# An antibody Fv against an acidic helical face of a phosphate transport regulator

One aspartate stood out on this phosphate transport regulator from Alicyclobacillaceae, set on a helix amid a crowd of other carboxylates.

Target: MFKKKNRFFDMLVRITENLLNAALVFQDGLKNYRNGDQLFLSIKPYETAGDEYTHQMIRELNATYMTPIDREDILALATKLDQILDGLEAAANRFDMFDIRTIDTFMLDFAANIVHCSGQLEQAMKALQKRNMLEIRQYTVRINQLENEGDKLMRDSIKSLFARTTDPVEIIKLKEVYEMLEEVSDSCEEAAQVLESIVMTNA

Starting Fv: VH: QVQLQQSGSEMARPGASVKLPCKASGDNFIRRKFHWVKQRHGHGPEWIGNIRPKRGRTNYAEKFKNKVTLTVDRSSRTVYMHLSRLTSEDSAVYYCTRDHLKTDTTYWGQGTSLTVSS VL: DILMTQTPLSLPVSLGDQASISCRSSQNLLSSSGKNSLEWYLQRPGQSPKLLIYKDDFLASGVPDRFSGSGSGTDFTLKISRVEAEDLGIYYCFQRGRRPSTFGGGTKLEIK

Structure prediction before any mutation:
């Protein structure tokens, strides 16, 4: 009842919820795939909302003298979360640009990995909102494990790609798609590293 | 905390190639982008390109695509800039920079002064 | 490539003066979120550039509050409320939001 609500933590949770929703829409879009244009258009509203939430965060930081954690850390979290979503939108755009016609198991595995990373980030932000620093660490450890799985997916996807086709145009398209999807997982780990730094400073 | 160690001076002849090292200390060498910046005497800085050591992925400004190659040695935590077909226009200070995790700004090395003369 | 144009090229001042340096981009740097990836650097003779301002108006660690950044879209300003001797040198704006990242041509802050 007397727990202080803090609007910066509330905003971070909202940004992260938007990211998780975008990841779920992306995964569903691959499972029920029509074409790259439809996939890209399904993600665009989340990118737009994420940009607006980031703008609101910056305005609030500029208007507020006292913050619950360092201003640099609040801005860093918001920026890293925005970078994850931007990466997901850019990956979705490649499905349209390259006219990707079929969805393979690697693409689905990358999407699942991204959903899991985003889910752990949402839980970590809710833990931050509760100021439970010990709880945050369990989620950042899991995100690191998920990023290692993403690295393995990347290596396996490239090995498979070169084993199954000699068409250089197909190789260029799919290699870029896999690389961009793995970069989204990398970006999740970057957000986790910022959270780990916050835990060390505020525990 | 992060330090970028560059060679102080390098000399080369026109037409040669040179390999400029940037050795990094600190965390996350693998996952942080490194950038290179050229500054000729009396001129403003120019961004050359970047590399992410994890997979060696690079991006270059168009002006430098056919002049510069960035590589990484993960075991020695060193990023290299390779300059080819050197001319007097390549005489400059070359800065190595690394992205800061939280601010997306960069840590700067002290620079390497390259002199290309016959 | 985005052209970053700084004015003036040289700004002679007396110590204690206010100083104002402008940077204009050839394209709008403002995202729909209101975020610009615009930085200001000071380069003293024989030194590497030193970050002063990042993400529009955030002061870098250890930078005195007499420095401030403002602006959006295509027009950006660095202000120094009271110039000190350590502030002399060449100031560069830098954008990293659009590939390739680009610097301005510089503004030399020097004694009258």
């Amino acid at each position: 009842m007397f727990k202080k609500k803090n609007r910066f933590f509330d905003m971070l949770v909202r940004i992260t919820e938007n990211l998780l929703n975008a990841a779920l829409v992306f995964q569903d879009g691959l499972k029920n795939y029509r074409n790259g244009d439809q996939l890209f258009l399904s993600i665009k509203p989340y990118e737009t909302a994420g940009d607006e939430y980031t703008h609101q965060m910056i305005r609030e930081l500029n208007a507020t003298y006292m913050t619950p954690i360092d201003r640099e850390d609040i801005l860093a979290l918001a920026t890293k979360l925005d970078q994850i979503l931007d990466g997901l939108e850019a990956a979705a755009n490649r499905f349209d640009m390259f006219d990707i016609r079929t969805i393979d198991t690697f693409m689905l595995d990358f999407a699942a990995n991204i959903v899991h990373c985003s889910g752990q980030l949402e839980q970590a932000m809710k833990a931050l909102q509760k100021r439970n620093m010990l709880e945050i660490r369990q989620y950042t450890v899991r995100i690191n494990q998920l990023e290692n799985e993403g690295d393995k997916l990347m290596r396996d996807s490239i090995k498979s790609l070169f084993a199954r086709t000699t068409d250089p145009v197909e190789i260029i398209k799919l290699k870029e798609v896999y690389e961009m999807l793995e970069e989204v997982s990398d970006s999740c780990e970057e957000a986790a590293q910022v959270l780990e730094s916050i835990v060390m400073t505020n525990a | 905390q992060v330090q970028l160690q560059q060679s102080g001076s390098e000399m080369a002849r026109p037409g040669a190639s040179v390999k400029l090292p940037c050795k990094a200390s600190g965390d996350n060498f693998i996952r942080r982008k490194f950038h290179w910046v050229k500054q000729r005497h009396g001129h403003g800085p120019e961004w050359i390109g970047n590399i992410r050591p994890k997979r060696g992925r690079t991006n270059y400004a168009e002006k430098f695509k056919n002049k510069v190659t960035l590589t990484v040695d993960r075991s020695s935590r060193t990023v290299y800039m390779h300059l080819s077909r050197l001319t007097s226009e390549d005489s400059a200070v070359y800065y190595c920079t690394r992205d800061h995790l939280k601010t997306d700004t960069t840590y700067w090395g002290q620079g390497t002064s390259l002199t290309v003369s016959s | 490539d985005i052209l970053m144009t700084q004015t003036p090229l040289s700004l002679p001042v007396s110590l204690g003066d206010q100083a104002s340096i402008s940077c204009r981009s050839s394209q709008n740097l403002l995202s729909s979120s209101g975020k610009n990836s615009l930085e200001w650097y000071l380069q003293r003779p024989g030194q590497s550039p030193k970050l002063l301002i990042y993400k529009d108006d955030f002061l870098a660690s250890g930078v005195p509050d007499r420095f401030s950044g403002s602006g959006s879209g295509t027009d950006f300003t660095l202000k120094i409320s009271r110039v000190e001797a350590e502030d002399l040198g060449i100031y560069y704006c830098f954008q990293r939001g659009r590939r390739p990242s680009t610097f301005g041509g510089g503004t030399k802050l020097e004694i009258k």

That aspartate was Asp186, and VH Lys54 bridged it to Glu147, Asp151 and Glu182. VL lay across the target's Thr54, Ile58 and Leu75. Numbering is sequential along each chain, and residues without a VH or VL label are the target's. All structures were predicted, and every verdict on binding was computed from them rather than measured.

## VH Asn28 to Asp, VH Arg57 to Phe, VL Ser32 to Gly

VH Asn28 had hydrogen-bonded to Gln193, VH Arg57 had paired with Glu183, and VL Ser32 had hydrogen-bonded to Asp51. With Asp, Phe and Gly in their places, the predicted outcome was a steep decline in binding, and no reliable pose emerged. Losing a cation while adding an anion probably suited this acidic surface poorly.

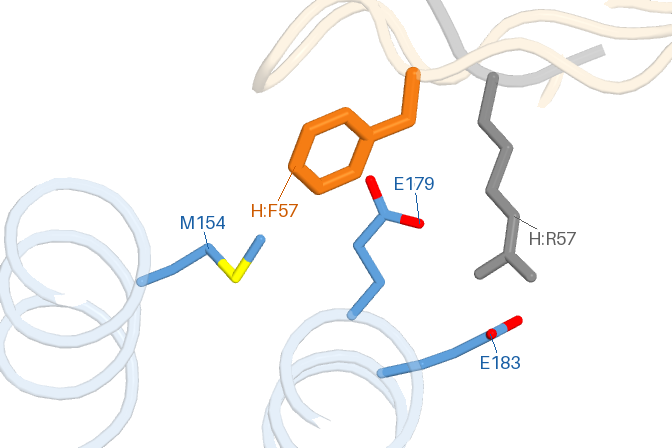
VH Arg57 to Phe near Met154, Glu179 and Glu183, with the old side chain gray, the new one orange and target residues blue. Only one of the repeated predictions is pictured each time, with dashes for its possible hydrogen bonds; only those that persist from model to model count as bonds in the text.

## VH Arg31 to Leu, VH Arg55 to Thr, VH Asp104 to Asn, VL Gly34 to Ser

VH Arg31 and VH Arg55 had formed salt bridges with Glu147 and Glu182, VH Asp104 had engaged Lys80 and Gln83, and VL Gly34 had grazed His55. Versus the starting design, this mutant was predicted to bind far worse. It could not be placed with confidence, perhaps because so much charge pairing went at once.

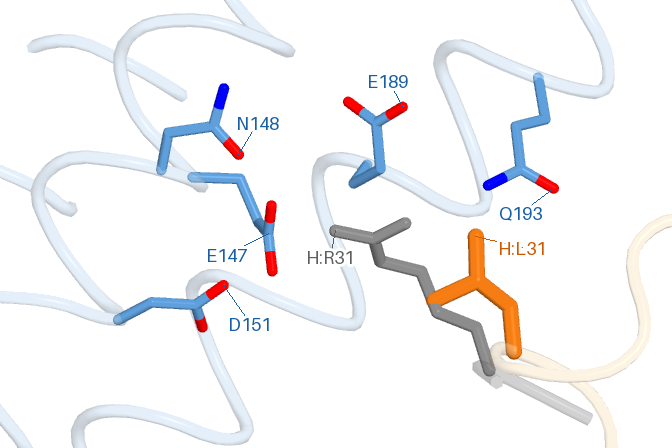
VH Arg31 to Leu near Glu147, Asp151 and Glu189, with the mutant laid onto the earlier pose.

## VH Thr103 to Tyr, VL Ser32 to Val

VH Thr103, which became Tyr, had rested against Glu72, and VL Ser32, which became Val, had bonded to Asp51. Relative to the starting design, the pair seemed to strongly disfavor the modelled complex. No trustworthy pose resulted, but valine could not have kept the hydroxyl's bond, and tyrosine may have been too bulky.

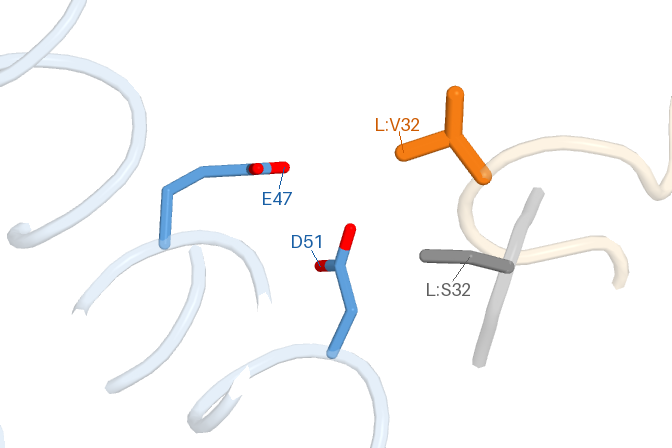
VL Ser32 to Val near Glu47 and Asp51, superposed on the earlier pose.

## VH Arg52 to Glu, VH Arg55 to Asn, VL Tyr54 to Asn, VL Asp57 to Ala

The two VH arginines had paired with Glu190 and Glu182. VL Tyr54 had brushed Glu72 and Leu75, and VL Asp57 had brushed Asn62. In the model, these mutations left the Fv much worse at binding, with no settled orientation. A glutamate facing Glu190 would turn attraction into repulsion, a plausible contributor.

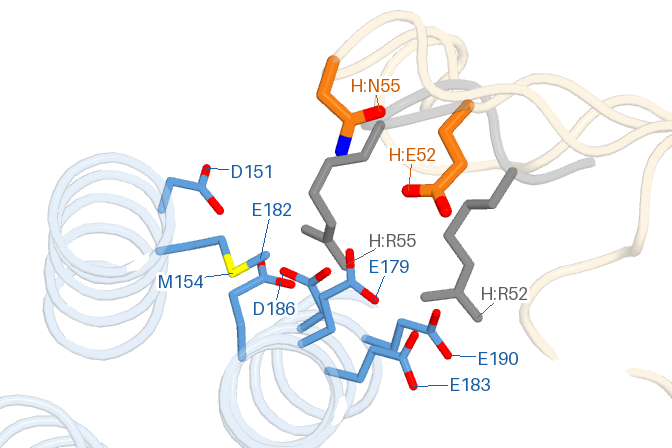
VH Arg55 to Asn and VH Arg52 to Glu near Glu182, Asp186 and Glu190.

## VH Arg55 to Tyr, VL Ser33 to Leu

VH Arg55, the partner of Glu182, became Tyr. VL Ser33, which had lain against Asp51 and Thr54 and made a backbone bond to His55, became Leu. The predicted outcome was an improvement in binding, and this mutant became the current lead.

VH Tyr55 packed against Met154 and Glu179 and hydrogen-bonded to Glu182, while VL Leu33 settled against Thr54, Thr79 and Asp82. The new packing apparently outweighed the losses, which included the VL Lys35 bridge to Asp82 and the CDR-H3 contacts with Glu72.

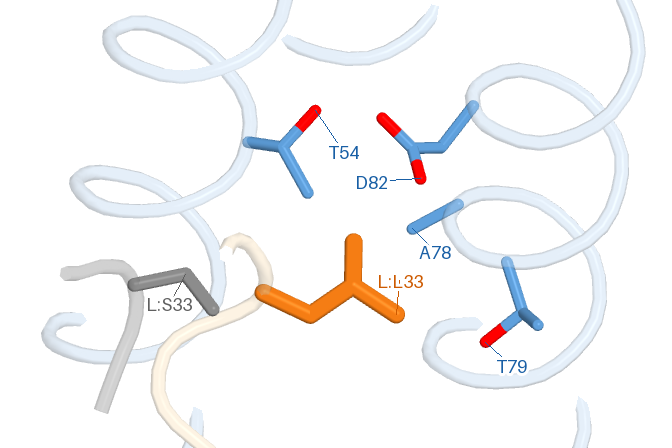
VL Ser33 to Leu among Thr54, Ala78, Thr79 and Asp82, with the old binder laid onto the new pose.

## VH Arg31 to Leu, VL Ser31 to Phe, VL Gly34 to Ser, VL Lys35 to Arg

VH Arg31 had paired with Glu147, and VL Ser31 had lacked a steady partner. VL Gly34 had skimmed His55 and Ile58, and VL Lys35 had leaned on Ile58. Versus the current lead, this mutant was predicted to bind better, and it took over.

VH Leu31 packed against Asp186, while VL Phe31 only grazed His55. VL Ser34 hydrogen-bonded to Asp82 and Asp86, VL Arg35 reached Glu47 and Asp86, and VL Leu33 extended its packing to Leu75 and Ala78. A better-seated CDR-L1 was the likeliest explanation. VH Leu31 and VL Ser34 had also appeared in the second mutant, so their value may have depended on the accompanying changes.

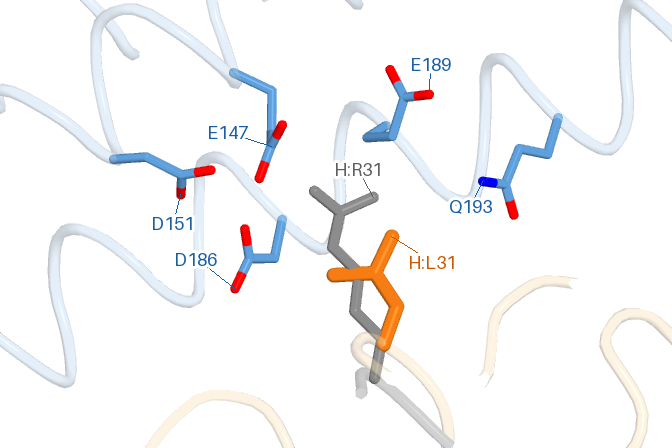
VH Arg31 to Leu near Glu147, Asp151 and Asp186.

## VH Thr103 to Glu, VH Asp104 to Arg, VL Ser32 to Phe

VH Thr103 had packed against Glu72, VH Asp104 no longer had a consistent contact, and VL Ser32 had hovered by Asp51, Asp82 and Asp86. Relative to the current lead, the mutations were predicted to strongly disfavor complex formation. The pose was unresolved, though a phenyl ring among those aspartates seemed a poor match.

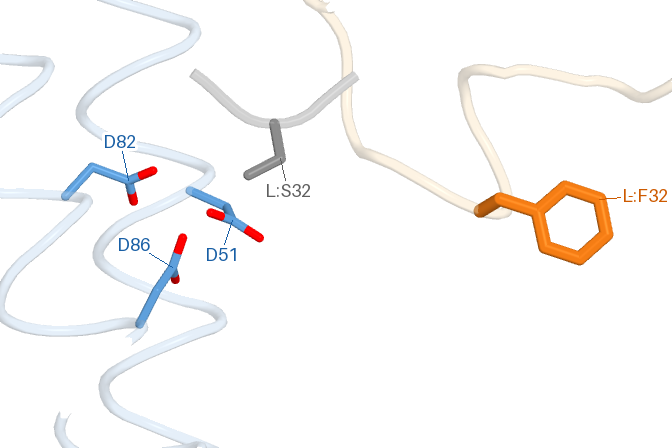
VL Ser32 to Phe near Asp51, Asp82 and Asp86, overlaid on the earlier pose.

## VH Thr103 to Glu, VL Asp57 to Ser, VL Arg98 to Lys

VH Thr103 had sat against Glu72, VL Asp57 had just reached Asn62, and VL Arg98 had made no lasting contact. In the model, this set left the Fv better at binding, and it became the current lead.

The contacts did not explain the gain. VH Glu103 merely brushed Thr79, VL Ser57 still grazed Asn62, and VL Lys98 stayed clear. Salt bridges from VH Arg57 to Glu179 and from VL Arg35 to Glu47 were actually lost.

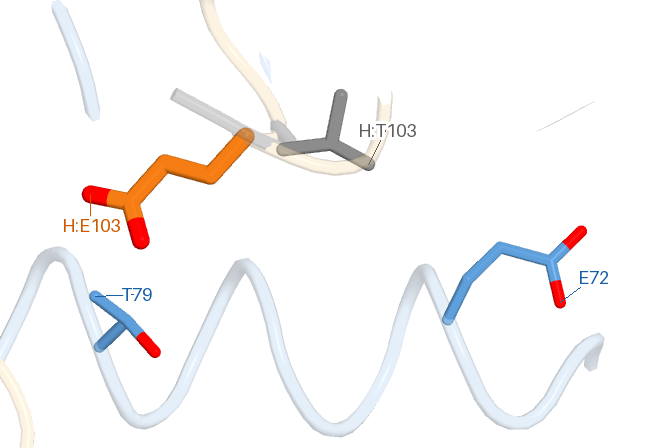
VH Thr103 to Glu near Glu72 and Thr79.

## VH Lys102 to Val, VL Ser32 to Lys

VH Lys102 had paired with Asp73, packed against Ala76 and bonded to Ser197. VL Ser32 was by now hydrogen-bonded to Asp82 and Asp86. With Val and Lys substituted, the computed outcome was a large decline in binding.

VH Val102 lay against Glu72 and Ala76 without the polar links. VL Lys32 formed salt bridges with Glu47, Asp51 and Asp82, but VL Ser34 lost its bond to Asp86. The new charge pairs evidently did not compensate.

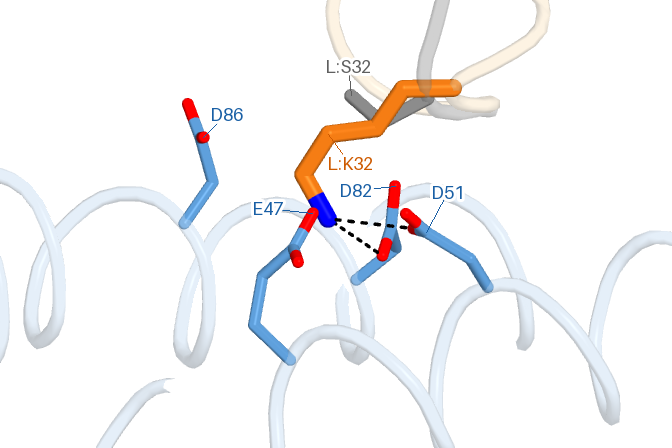
VL Ser32 to Lys among Glu47, Asp51, Asp82 and Asp86.

## VH Tyr55 to Ser, VL Leu33 to Ile

VH Tyr55 had covered Met154 and Glu182. VL Leu33 had nestled among Thr54, Ile58, Leu75, Ala78, Thr79 and Asp82. Versus the current lead, the Ser and Ile mutant was predicted to bind far worse.

VH Ser55 made no steady contact, and VL Ile33 lost Ala78, Thr79 and the backbone bond to Asp82. Serine was presumably too short and isoleucine branched too near the backbone. New salt bridges elsewhere, to Lys80 and Asp86, did not rescue the mutant.

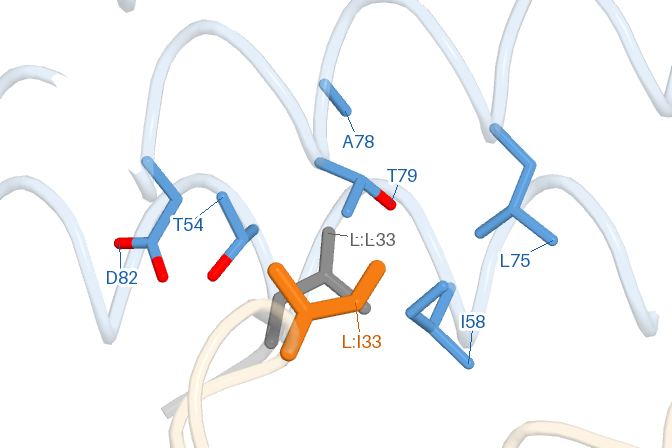
VL Leu33 to Ile among Thr54, Ile58, Leu75, Ala78, Thr79 and Asp82.

## VH Leu31 to Ala, VH Tyr55 to Phe, VH Arg57 to Asn, VL Phe58 to Ile

VH Leu31 had packed against Asp186, and VH Tyr55 against Met154 and Glu182. VH Arg57 had paired with Glu183, though close to Arg94, and VL Phe58 had covered Ile58, Leu61 and Leu75. Relative to the current lead, these mutations seemed to weigh heavily against the modelled complex, leaving no dependable pose. Each trimmed a contacting side chain, so the damage may have been cumulative.

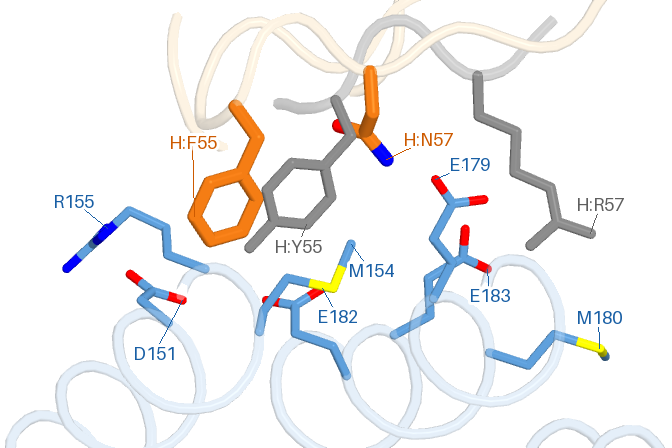
VH Tyr55 to Phe and VH Arg57 to Asn near Met154, Glu179, Glu182 and Glu183.

## VH Lys54 to His, VH Tyr55 to Arg

VH Lys54 had occupied the carboxylate cluster around Asp186, with VH Tyr55 alongside on Met154 and Glu182. In the model, His and Arg left the Fv far worse at binding, without a credible pose. Arginine had been compatible with a pose in the starting design, so suspicion fell mainly on histidine, which is shorter than lysine and mostly neutral.

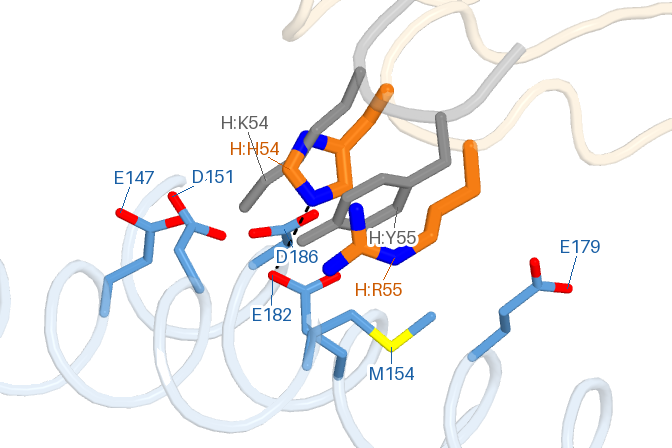
VH Lys54 to His and VH Tyr55 to Arg near Glu147, Asp151, Met154, Glu182 and Asp186.

## VH Asn28 to Leu, VH Arg52 to His, VL Ser34 to Asn

VH Asn28 had bonded to Gln193, VH Arg52 had bridged Asp186 and Glu190, and VL Ser34 had bonded to Asp82 and Asp86. The predicted outcome of these mutations was a sharp fall in binding. No convincing pose was found, perhaps because polar anchors on both chains were disturbed together.

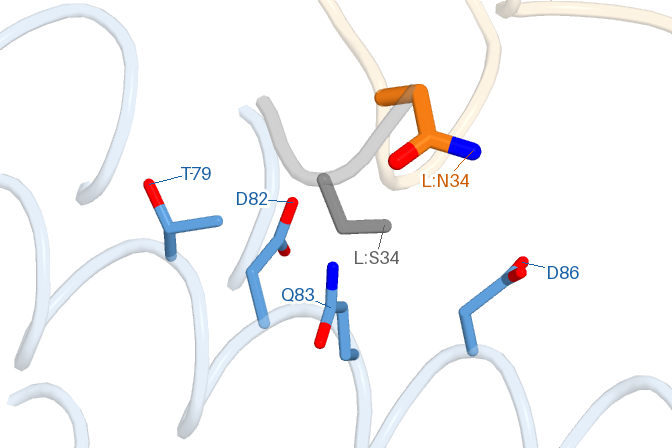
VL Ser34 to Asn near Asp82, Gln83 and Asp86, placed on the lead's target residues.

## VH Arg32 to His, VL Ser32 to Asn, VL Leu33 to Phe

VH Arg32 had paired with Glu190, VL Ser32 had bonded to Asp82 and Asp86, and VL Leu33 had filled the patch around Leu75. Versus the current lead, this mutant was predicted to bind worse.

VH His32 lost steady contact, and VL Asn32 bonded to Asp51 instead. VL Phe33 kept most of the packing and added Met57, but gave up Asp82. Weaker engagement of Asp82 and Glu190 probably outweighed the extra surface.

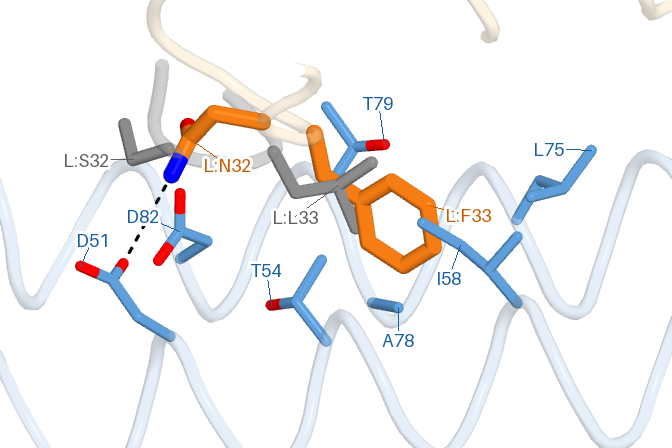
VL Leu33 to Phe and VL Ser32 to Asn near Asp51, Thr54, Leu75 and Asp82.

## VH Arg52 to Asn, VH Arg57 to His, VH Glu103 to Leu, VH Asp104 to Glu

VH Arg52 had held Asp186 and Glu190, and VH Arg57 had held Glu183. VH Glu103 and VH Asp104 had only skimmed Thr79 and Glu72. Relative to the current lead, the set was predicted to strongly disfavor complex formation. The pose was again uncertain, with the lost arginines the likelier cause.

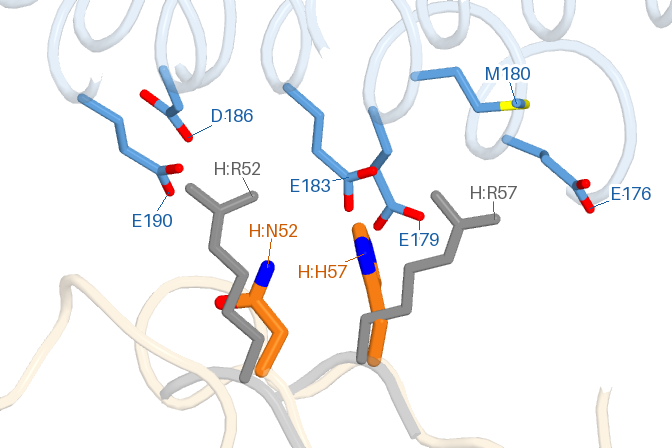
VH Arg57 to His and VH Arg52 to Asn near Glu183, Asp186 and Glu190, mapped onto the earlier pose.

## The final design

The eighth mutant was best overall, with a confidently modelled interface and far better predicted binding than the start. It carried Leu31, Tyr55 and Glu103 in VH, and Phe31, Leu33, Ser34, Arg35, Ser57 and Lys98 in VL.

Final Fv: VH: QVQLQQSGSEMARPGASVKLPCKASGDNFILRKFHWVKQRHGHGPEWIGNIRPKYGRTNYAEKFKNKVTLTVDRSSRTVYMHLSRLTSEDSAVYYCTRDHLKEDTTYWGQGTSLTVSS VL: DILMTQTPLSLPVSLGDQASISCRSSQNLLFSLSRNSLEWYLQRPGQSPKLLIYKDSFLASGVPDRFSGSGSGTDFTLKISRVEAEDLGIYYCFQRGKRPSTFGGGTKLEIK

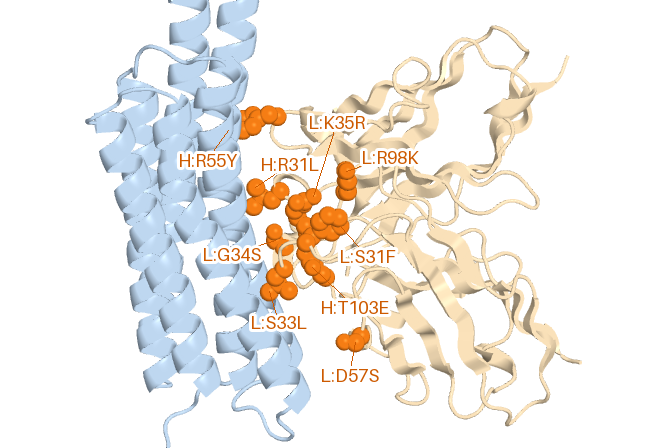
The final complex, with the target pale blue, the Fv pale orange and the side chains that differ from the start as orange spheres.

## What this target wanted

No mutation was tested alone, so these preferences remained inferences. The predictions favored long cations facing the acidic cluster: VH Lys54 and VH Arg52 at Asp186, VH Arg32 at Glu190 and VH Arg57 at Glu183, with VH Lys102 farther along at Asp73. They also favored shape-matched packing, from VH Tyr55 on Met154, VL Leu33 between Thr54 and Thr79, and VL Phe58 over Ile58, Leu61 and Leu75. Near Asp82 and Asp86, they favored the small hydroxyl side chains of VL Ser32 and VL Ser34.

The changes to avoid, on these predictions, were neutralizing or reversing those cations, shrinking the packing residues, and replacing VL Ser32, where every substitution came in a poorer mutant. Extra salt bridges were no guarantee of better predicted binding when close packing or hydrogen bonds were lost along the way.